# Designing a minibinder against a clostridial ImmA/IrrE family metallo-endopeptidase

The target was an ImmA/IrrE family metallo-endopeptidase from Clostridia.

Target sequence: MYLLMAEKATQLLRKYQVKEFPIPLDVIEHILLSEGIDIQIAKYLNRAVFCDNTIYIGQALDNSCRREYLVHEAGHVYHAGNTALLDSFTMDKNEAQAQAFAAYFLMPIGVFEAHLARGETDYALGEIFGVKQELVAYRKELSKALAEGGCYNRQHIFFNYTYEQQF

Starting binder sequence: GSWRELRIISELFANVKAQADANGQPSDPEELEELIVRIDRDFQRVVADSERAGTVTLAASKEAMSLLLALYEALDRLINR

Co-folded model of the target and the binder:
Amino acid sequence: MYLLMAEKATQLLRKYQVKEFPIPLDVIEHILLSEGIDIQIAKYLNRAVFCDNTIYIGQALDNSCRREYLVHEAGHVYHAGNTALLDSFTMDKNEAQAQAFAAYFLMPIGVFEAHLARGETDYALGEIFGVKQELVAYRKELSKALAEGGCYNRQHIFFNYTYEQQF
Amino acid sequence: GSWRELRIISELFANVKAQADANGQPSDPEELEELIVRIDRDFQRVVADSERAGTVTLAASKEAMSLLLALYEALDRLINR
């Protein structure tokens, strides 16, 4: 359920007062630049790679992949993992934390669950948040884990946009 | 530089190198074949130097990334010929 990643994602969404979903790519890029993370186009790359302070990302990615890959790589700034170790368990843990950060940032706690409660399909949720259905399925697993762990009484992980701006 | 970054870059490099090898043809320009060999040699040197030093410097990780990007460009030239 990655509560630290949920907390970091929510803190960023609040800091930059994110107002719309899907989060526009230029808003994501502005947030990353403002957080000191550079983005460089690597024409032939078919993914994103974080190296030092820079995300290298392919030019030909569709918008959903581009959104997911940028935020995933940015997630490596916020996880607690040790990047000096070559241990495969440590690297897998770091990747899992970065993926959870991306899921919570792009599909925030509160906002996502409100759409889920309306019975939206994975396809519809993917369109709403501008992400692939695989990430939606993963985010639904996180929502289930949060409910089972009794985590919804933790107001600091909720993104206020859904509750405050509706009133 | 970090070992995580160098490992990820190395895994991508090996994949792209395998694709370049699979797409090579006898009719390919000698210059392109020599470039790919040089890129691979230099990449292996960066990895070996980092292992010998026990650390991944900023310069090493940037060089590894640059070599990966150059290999991707070379692969594109092979495929689009």
């Amino acid at each position: 359920m990655y509560l630290l990643m949920a907390e970091k994602a929510t803190q960023l969404l609040r800091k930059y007062q994110v107002k719309e979903f899907p989060i526009p790519l230029d808003v994501i890029e502005h947030i990353l630049l403002s957080e000191g993370i550079d983005i460089q186009i690597a024409k032939y790359l078919n993914r994103a790679v974080f190296c030092d302070n820079t995300i290298y990302i392919g030019q030909a990615l569709d918008n959903s992949c581009r959104r997911e890959y940028l935020v995933h790589e940015a997630g490596h700034v916020y996880h607690a993992g040790n990047t000096a170790l070559l241990d495969s368990f440590t690297m897998d843990k770091n990747e899992a934390q970065a993926q959870a950060f991306a899921a919570y940032f792009l599909m925030p706690i509160g906002v996502f669950e409100a759409h889920l409660a309306r019975g939206e399909t994975d396809y519809a949720l993917g369109e709403i948040f501008g992400v692939k259905q695989e990430l939606v399925a993963y985010r639904k697993e996180l929502s289930k884990a949060l409910a089972e762990g009794g985590c919804y009484n933790r107001q600091h992980i909720f993104f206020n946009y859904t509750y405050e701006q509706q009133f | 530089g970090s070992w995580r970054e160098l490992r990820i870059i190395s895994e991508l490099f090996a994949n792209v190198k395998a694709q370049a090898d699979a797409n090579g043809q006898p009719s390919d320009p000698e210059e392109l074949e020599e470039l790919i060999v040089r890129i691979d040699r230099d990449f292996q040197r960066v990895v070996a130097d980092s292992e010998r030093a026990g650390t991944v410097t900023l310069a090493a990780s940037k060089e590894a990334m640059s070599l990966l990007l150059a290999l991707y460009e070379a692969l594109d030239r092979l495929i689009n010929r």

Every structure and outcome here was predicted, and none was measured.

## Round 1: I9M + E30P

Binder I9, in helix 1, grazed target V49 and C51, while E30, in helix 2, made no lasting contact. Predicted affinity was higher, and this variant became the parent sequence, the basis for further replacements. M9 only brushed target V49 and P30 stayed off the interface, so the contacts did not explain the gain.

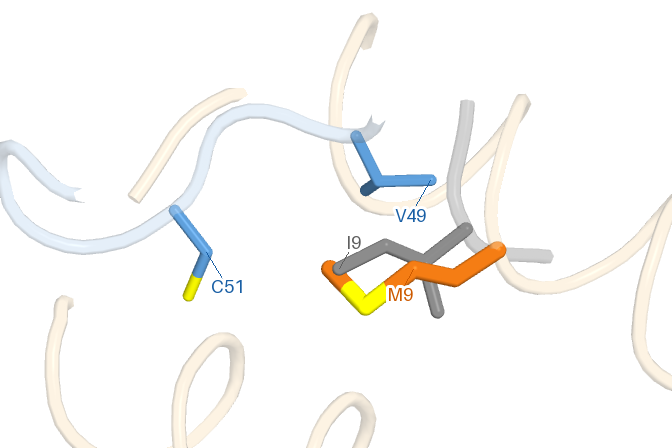
I9M beside target V49 and C51, with the old side chain gray, the new one orange and target residues blue. Dashes in these pictures mark polar contacts in a single prediction; the description keeps to bonds found in a majority of the models.

## Round 2: R4E + E5S

In helix 1, binder R4 formed salt bridges with target E73 and E95 and a hydrogen bond to H76, despite lying near the target's positive R47. Binder E5 rested against target F50. The variant came out far behind in the prediction.

E4 still bonded to target H76 but put negative charge beside E95, while S5 traded packing for a hydrogen bond to the target's F50 backbone. Turning attraction into repulsion at position 4 probably hurt, though either replacement could have contributed.

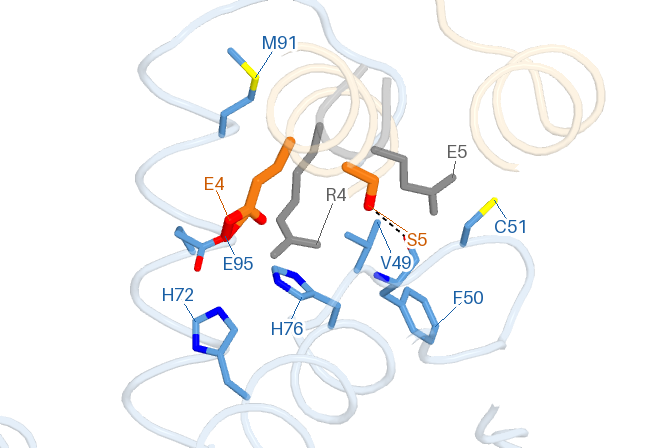
R4E + E5S with target F50, H76 and E95.

## Round 3: L12A + R45D + E63R

Binder L12, in helix 1, leaned on target R47. Neither R45 in helix 2 nor E63 in helix 3 had a steady partner on the target. Predicted affinity was far higher, and all three replacements entered the parent sequence.

A12 just reached target L45, and binder D45 and R63 remained outside the interface. Elsewhere, binder I8 settled against target V49, and binder L69 and Y72 against target A42. The smaller alanine may have let the helices sit closer, but its effect was not separated from the charge changes.

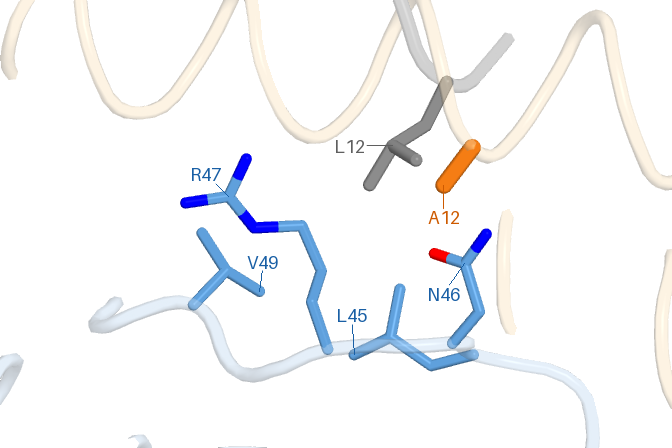
L12A with target L45, N46, R47 and V49.

## Round 4: R4M + I8E + I79L

Binder R4 engaged target E73, H76 and E95, I8 in helix 1 lay against target R47 and V49, and I79 in helix 3 skimmed target Y44. This combination came out behind in the prediction.

The binder shifted. M4 touched target H76 and T83 without salt bridges, and L79 had no steady contact. E8 paired with target R47 but also approached the acidic E73 and E95. Repulsion there, along with the lost arginine, plausibly outweighed the new salt bridge.

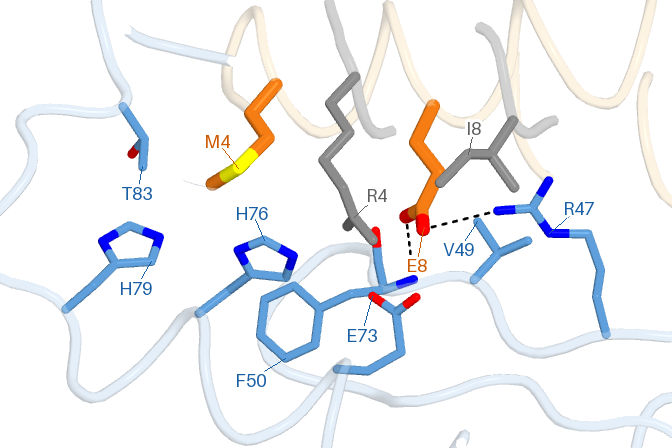
R4M + I8E with target R47, V49, E73, H76 and T83.

## Round 5: R4M + K62N + M65L

Binder R4 bridged to target E73 and E95. In helix 3, K62 formed a salt bridge with target D52, and M65 rested on target Y56. Predicted affinity was far lower than for the parent sequence.

The variant could not be placed reliably, leaving its contacts unknown. Removing positive charge opposite separate acidic sites was a likely cause, although M65L could also have mattered.

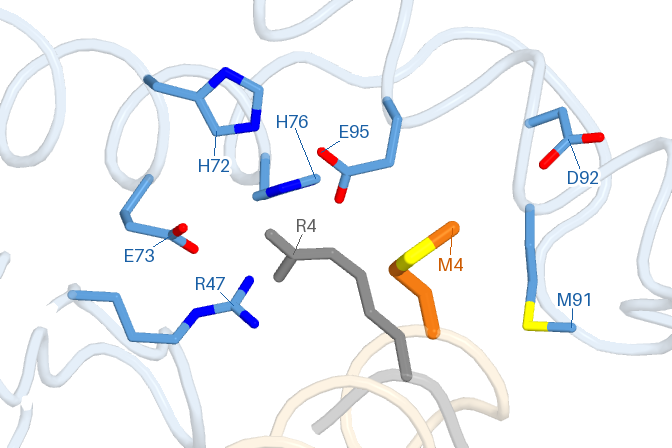
The R4M site with target E73, H76 and E95.

## Round 6: R4Y + Y72N

Binder R4 held target E73, H76 and E95. Y72, in helix 3, covered target A42, Y44 and L45 and hydrogen-bonded to the L45 backbone. The variant came out about level in the prediction and was not kept.

Y4 packed against and hydrogen-bonded to target E73 and H76. N72 bonded to the backbone of target Y44, and binder W3 gained bonds to the target backbone at T83 and A84. A long polar side chain may have partly substituted for arginine, or a gain at position 72 may have masked a loss.

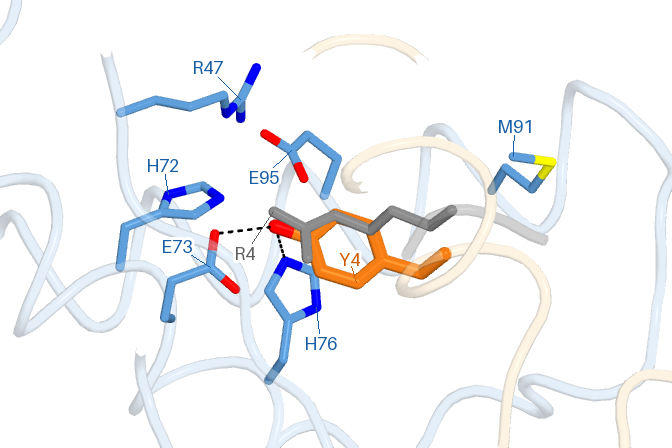
R4Y with target E73, H76 and E95.

## Round 7: R4L + M9L

Binder R4 paired with the target's glutamates, and M9 by now lay against target C51. With leucine at both positions, predicted affinity was far lower.

L4 touched target E95, and L9 only grazed target V49. Leucine offers neither charge nor side-chain hydrogen bonds, so it probably suited the polar site around position 4 poorly. Lost packing at position 9 may have added to the cost.

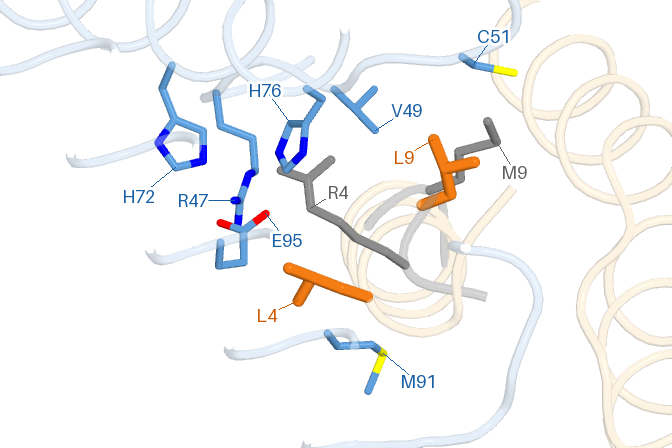
R4L + M9L with target V49, C51, H76 and E95.

## Round 8: S61M + Y72F

In helix 3, binder S61 lightly touched target C51, while Y72 spanned target A42, Y44 and L45. Predicted affinity was essentially unchanged, and the parent sequence stood.

M61 only skimmed target F50 and C51. F72 preserved the ring's packing but lost the hydrogen bond to the target's L45 backbone, suggesting that the tyrosine hydroxyl contributed little.

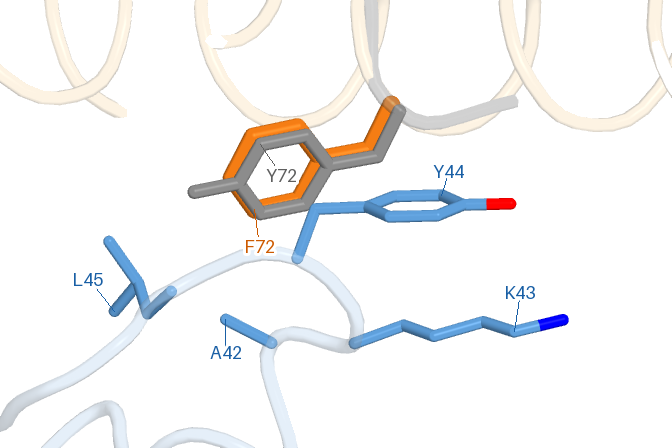
Y72F with target A42, K43, Y44 and L45.

## Round 9: R4K + S61N

Binder R4 linked target E73, H76 and E95, whereas S61 scarcely reached target C51. The prediction put this variant far behind.

No dependable model of the complex emerged. Lysine keeps the positive charge but lacks arginine's broad, flat hydrogen-bonding group, so charge alone may have been insufficient. Harm from N61 could not be excluded.

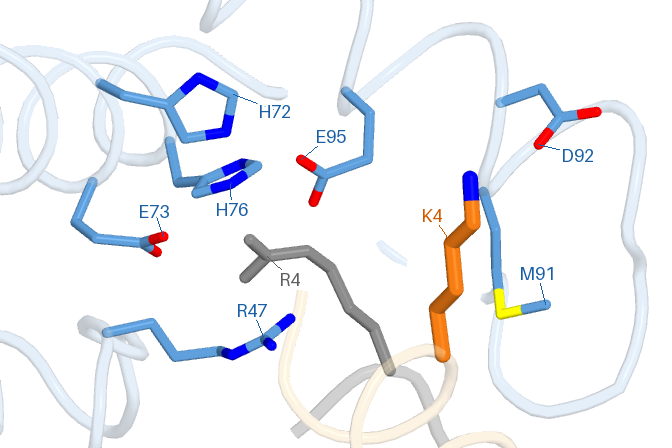
The R4K site with target E73, H76 and E95.

## Round 10: G1A + E5K

G1, in the binder's opening loop, had no lasting contact, and binder E5 lay across target V49 and F50. Predicted affinity was lower after these replacements.

A1 gained contact with target T83. K5 hydrogen-bonded to the target's F50 backbone but gave up the packing, as serine had in round 2. That exchange may have been unfavorable, although neither round isolated it.

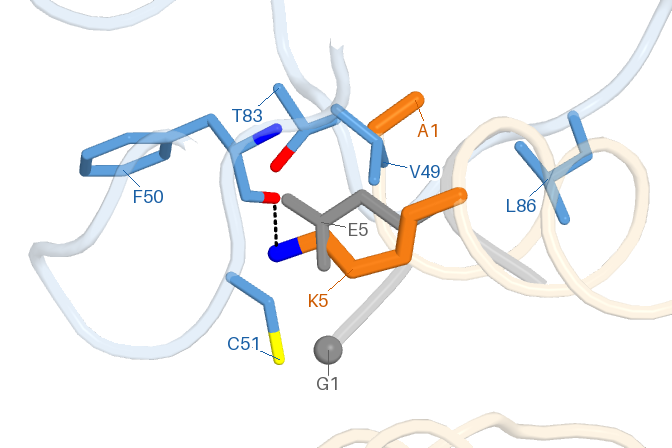
G1A + E5K with target V49, F50 and T83.

## Round 11: W3D + R4Q

In helix 1, binder W3 rested on target L86, next to the salt bridges made by R4. The pair of replacements came out behind in the prediction.

D3 touched target M91 instead, and Q4 met target E95 without a salt bridge. Binder E5 also came near that negative residue. Losing both hydrophobic packing and charge pairing was the probable explanation.

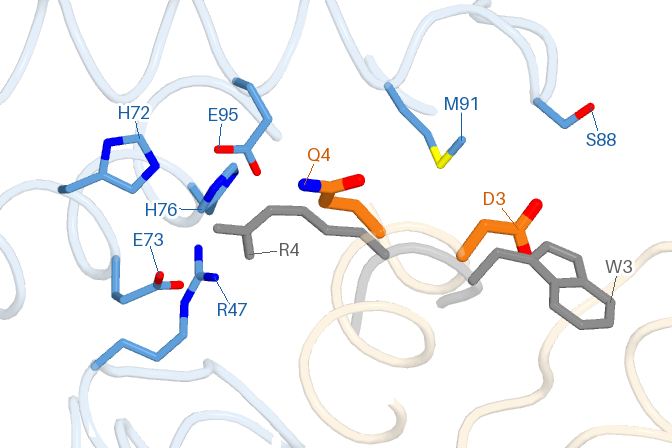
W3D + R4Q with target E73, H76, M91 and E95.

## Round 12: V16Y + L69Q

Binder V16, in helix 1, brushed target Y44, and L69, in helix 3, sat against target A42 and Y56. Predicted affinity was far lower.

Y16 and Q69 both packed against target Y44, with Y16 also bonding to its backbone. Meanwhile, binder M9 lost target C51, and binder Y72 lost its contact with target A42 and its bond to L45. Added bulk at position 16 or polarity at 69 may have disturbed the surrounding fit.

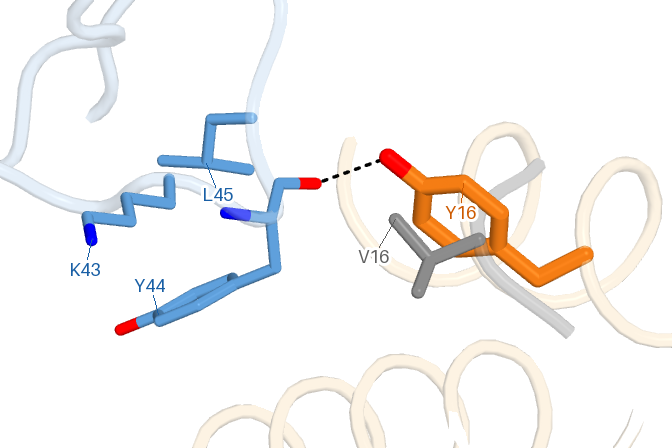
V16Y with target K43, Y44 and L45.

## Round 13: V16A + L58V

Binder V16 made only glancing contact with target Y44, and L58, in helix 3, leaned on target D52. The variant finished roughly even with the parent sequence in the prediction and was not carried forward.

A16 had no steady contact, and V58 hardly reached target D52. Both positions apparently tolerated smaller side chains.

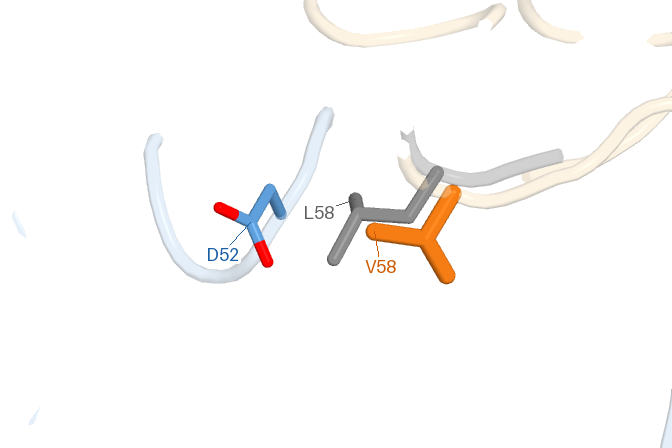
L58V with target D52.

## Round 14: I8L + D76N

Binder I8 fitted against target R47 and V49. D76, in helix 3, formed a salt bridge with target K43 and a hydrogen bond to Y44. This design came out far behind in the prediction.

L8 made only faint contacts around target R47 and V49, and N76 lost the bonds to target K43 and Y44. Neutralizing the aspartate probably removed an anchor, and leucine's different branching may have fitted less well.

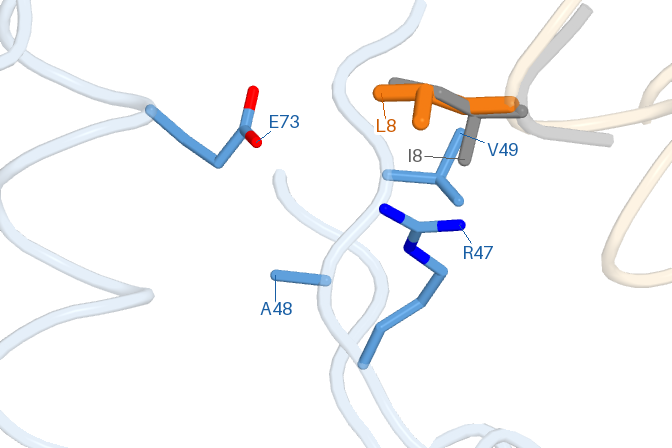
I8L with target R47, A48, V49 and E73.

## Round 15: I8V + Y72D

Binder I8 contacted target R47 and V49, while Y72 lay over target A42, Y44 and L45. Predicted affinity was higher, and both replacements joined the parent sequence.

V8, smaller than isoleucine but likewise branched near the backbone, retained that packing. D72 hydrogen-bonded to the backbone of target K43 and Y44. Binder E11 gained a salt bridge with target R47, and binder A12 and N15 met target R47 and N46, respectively. Valine may have let helix 1 settle closer, and aspartate may have suited the lysine-bearing loop, but neither was tested alone.

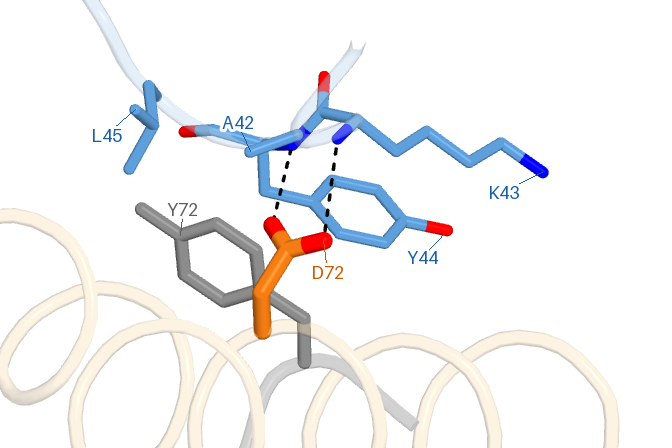
Y72D with target A42, K43, Y44 and L45.

## The resulting design and what the target favored

The best design came from round 15 and carried I8V + I9M + L12A + E30P + R45D + E63R + Y72D. Its predicted affinity was far higher than that of the starting binder, and its interface was modelled with confidence.

Final binder sequence: GSWRELRVMSEAFANVKAQADANGQPSDPPELEELIVRIDRDFQDVVADSERAGTVTLAASKRAMSLLLALDEALDRLINR

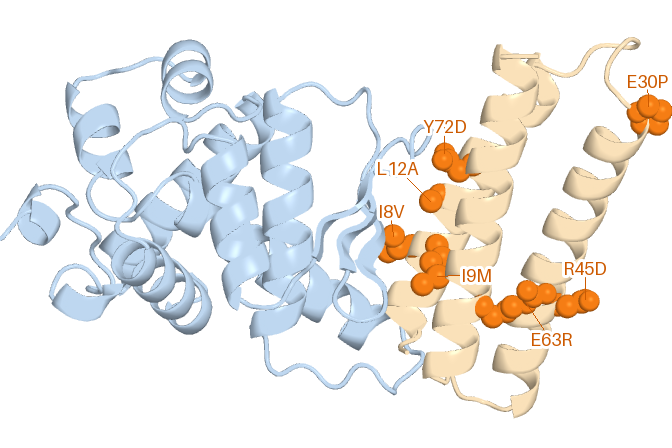
The whole final complex, with the target pale blue, the binder pale orange and side chains that differ from the start as orange spheres.

Binder helices 1 and 3 carried the interface. In helix 1, the predictions favored arginine at position 4, facing target E73, H76 and E95. Only the tyrosine variant kept pace, though every replacement of R4 came with other changes. They also favored W3 against target L85, L86 and M91, glutamate at position 5, and compact V8 and A12 beside target R47, which paired with binder E11.

In helix 3, the predictions favored complementary charges, with K62 opposite target D52 and D76 opposite target K43, and hydrophobic M65 and L69 against target Y56. Position 72 accepted either an aromatic ring or a short polar side chain bonding to the target backbone, with aspartate in the best design.

As far as combined replacements could show, the predictions argued against acidic or aliphatic residues, lysine or glutamine at binder position 4, and glutamate or leucine at 8. They also disfavored bulk at 16 together with polarity at 69, and neutralizing K62 or D76.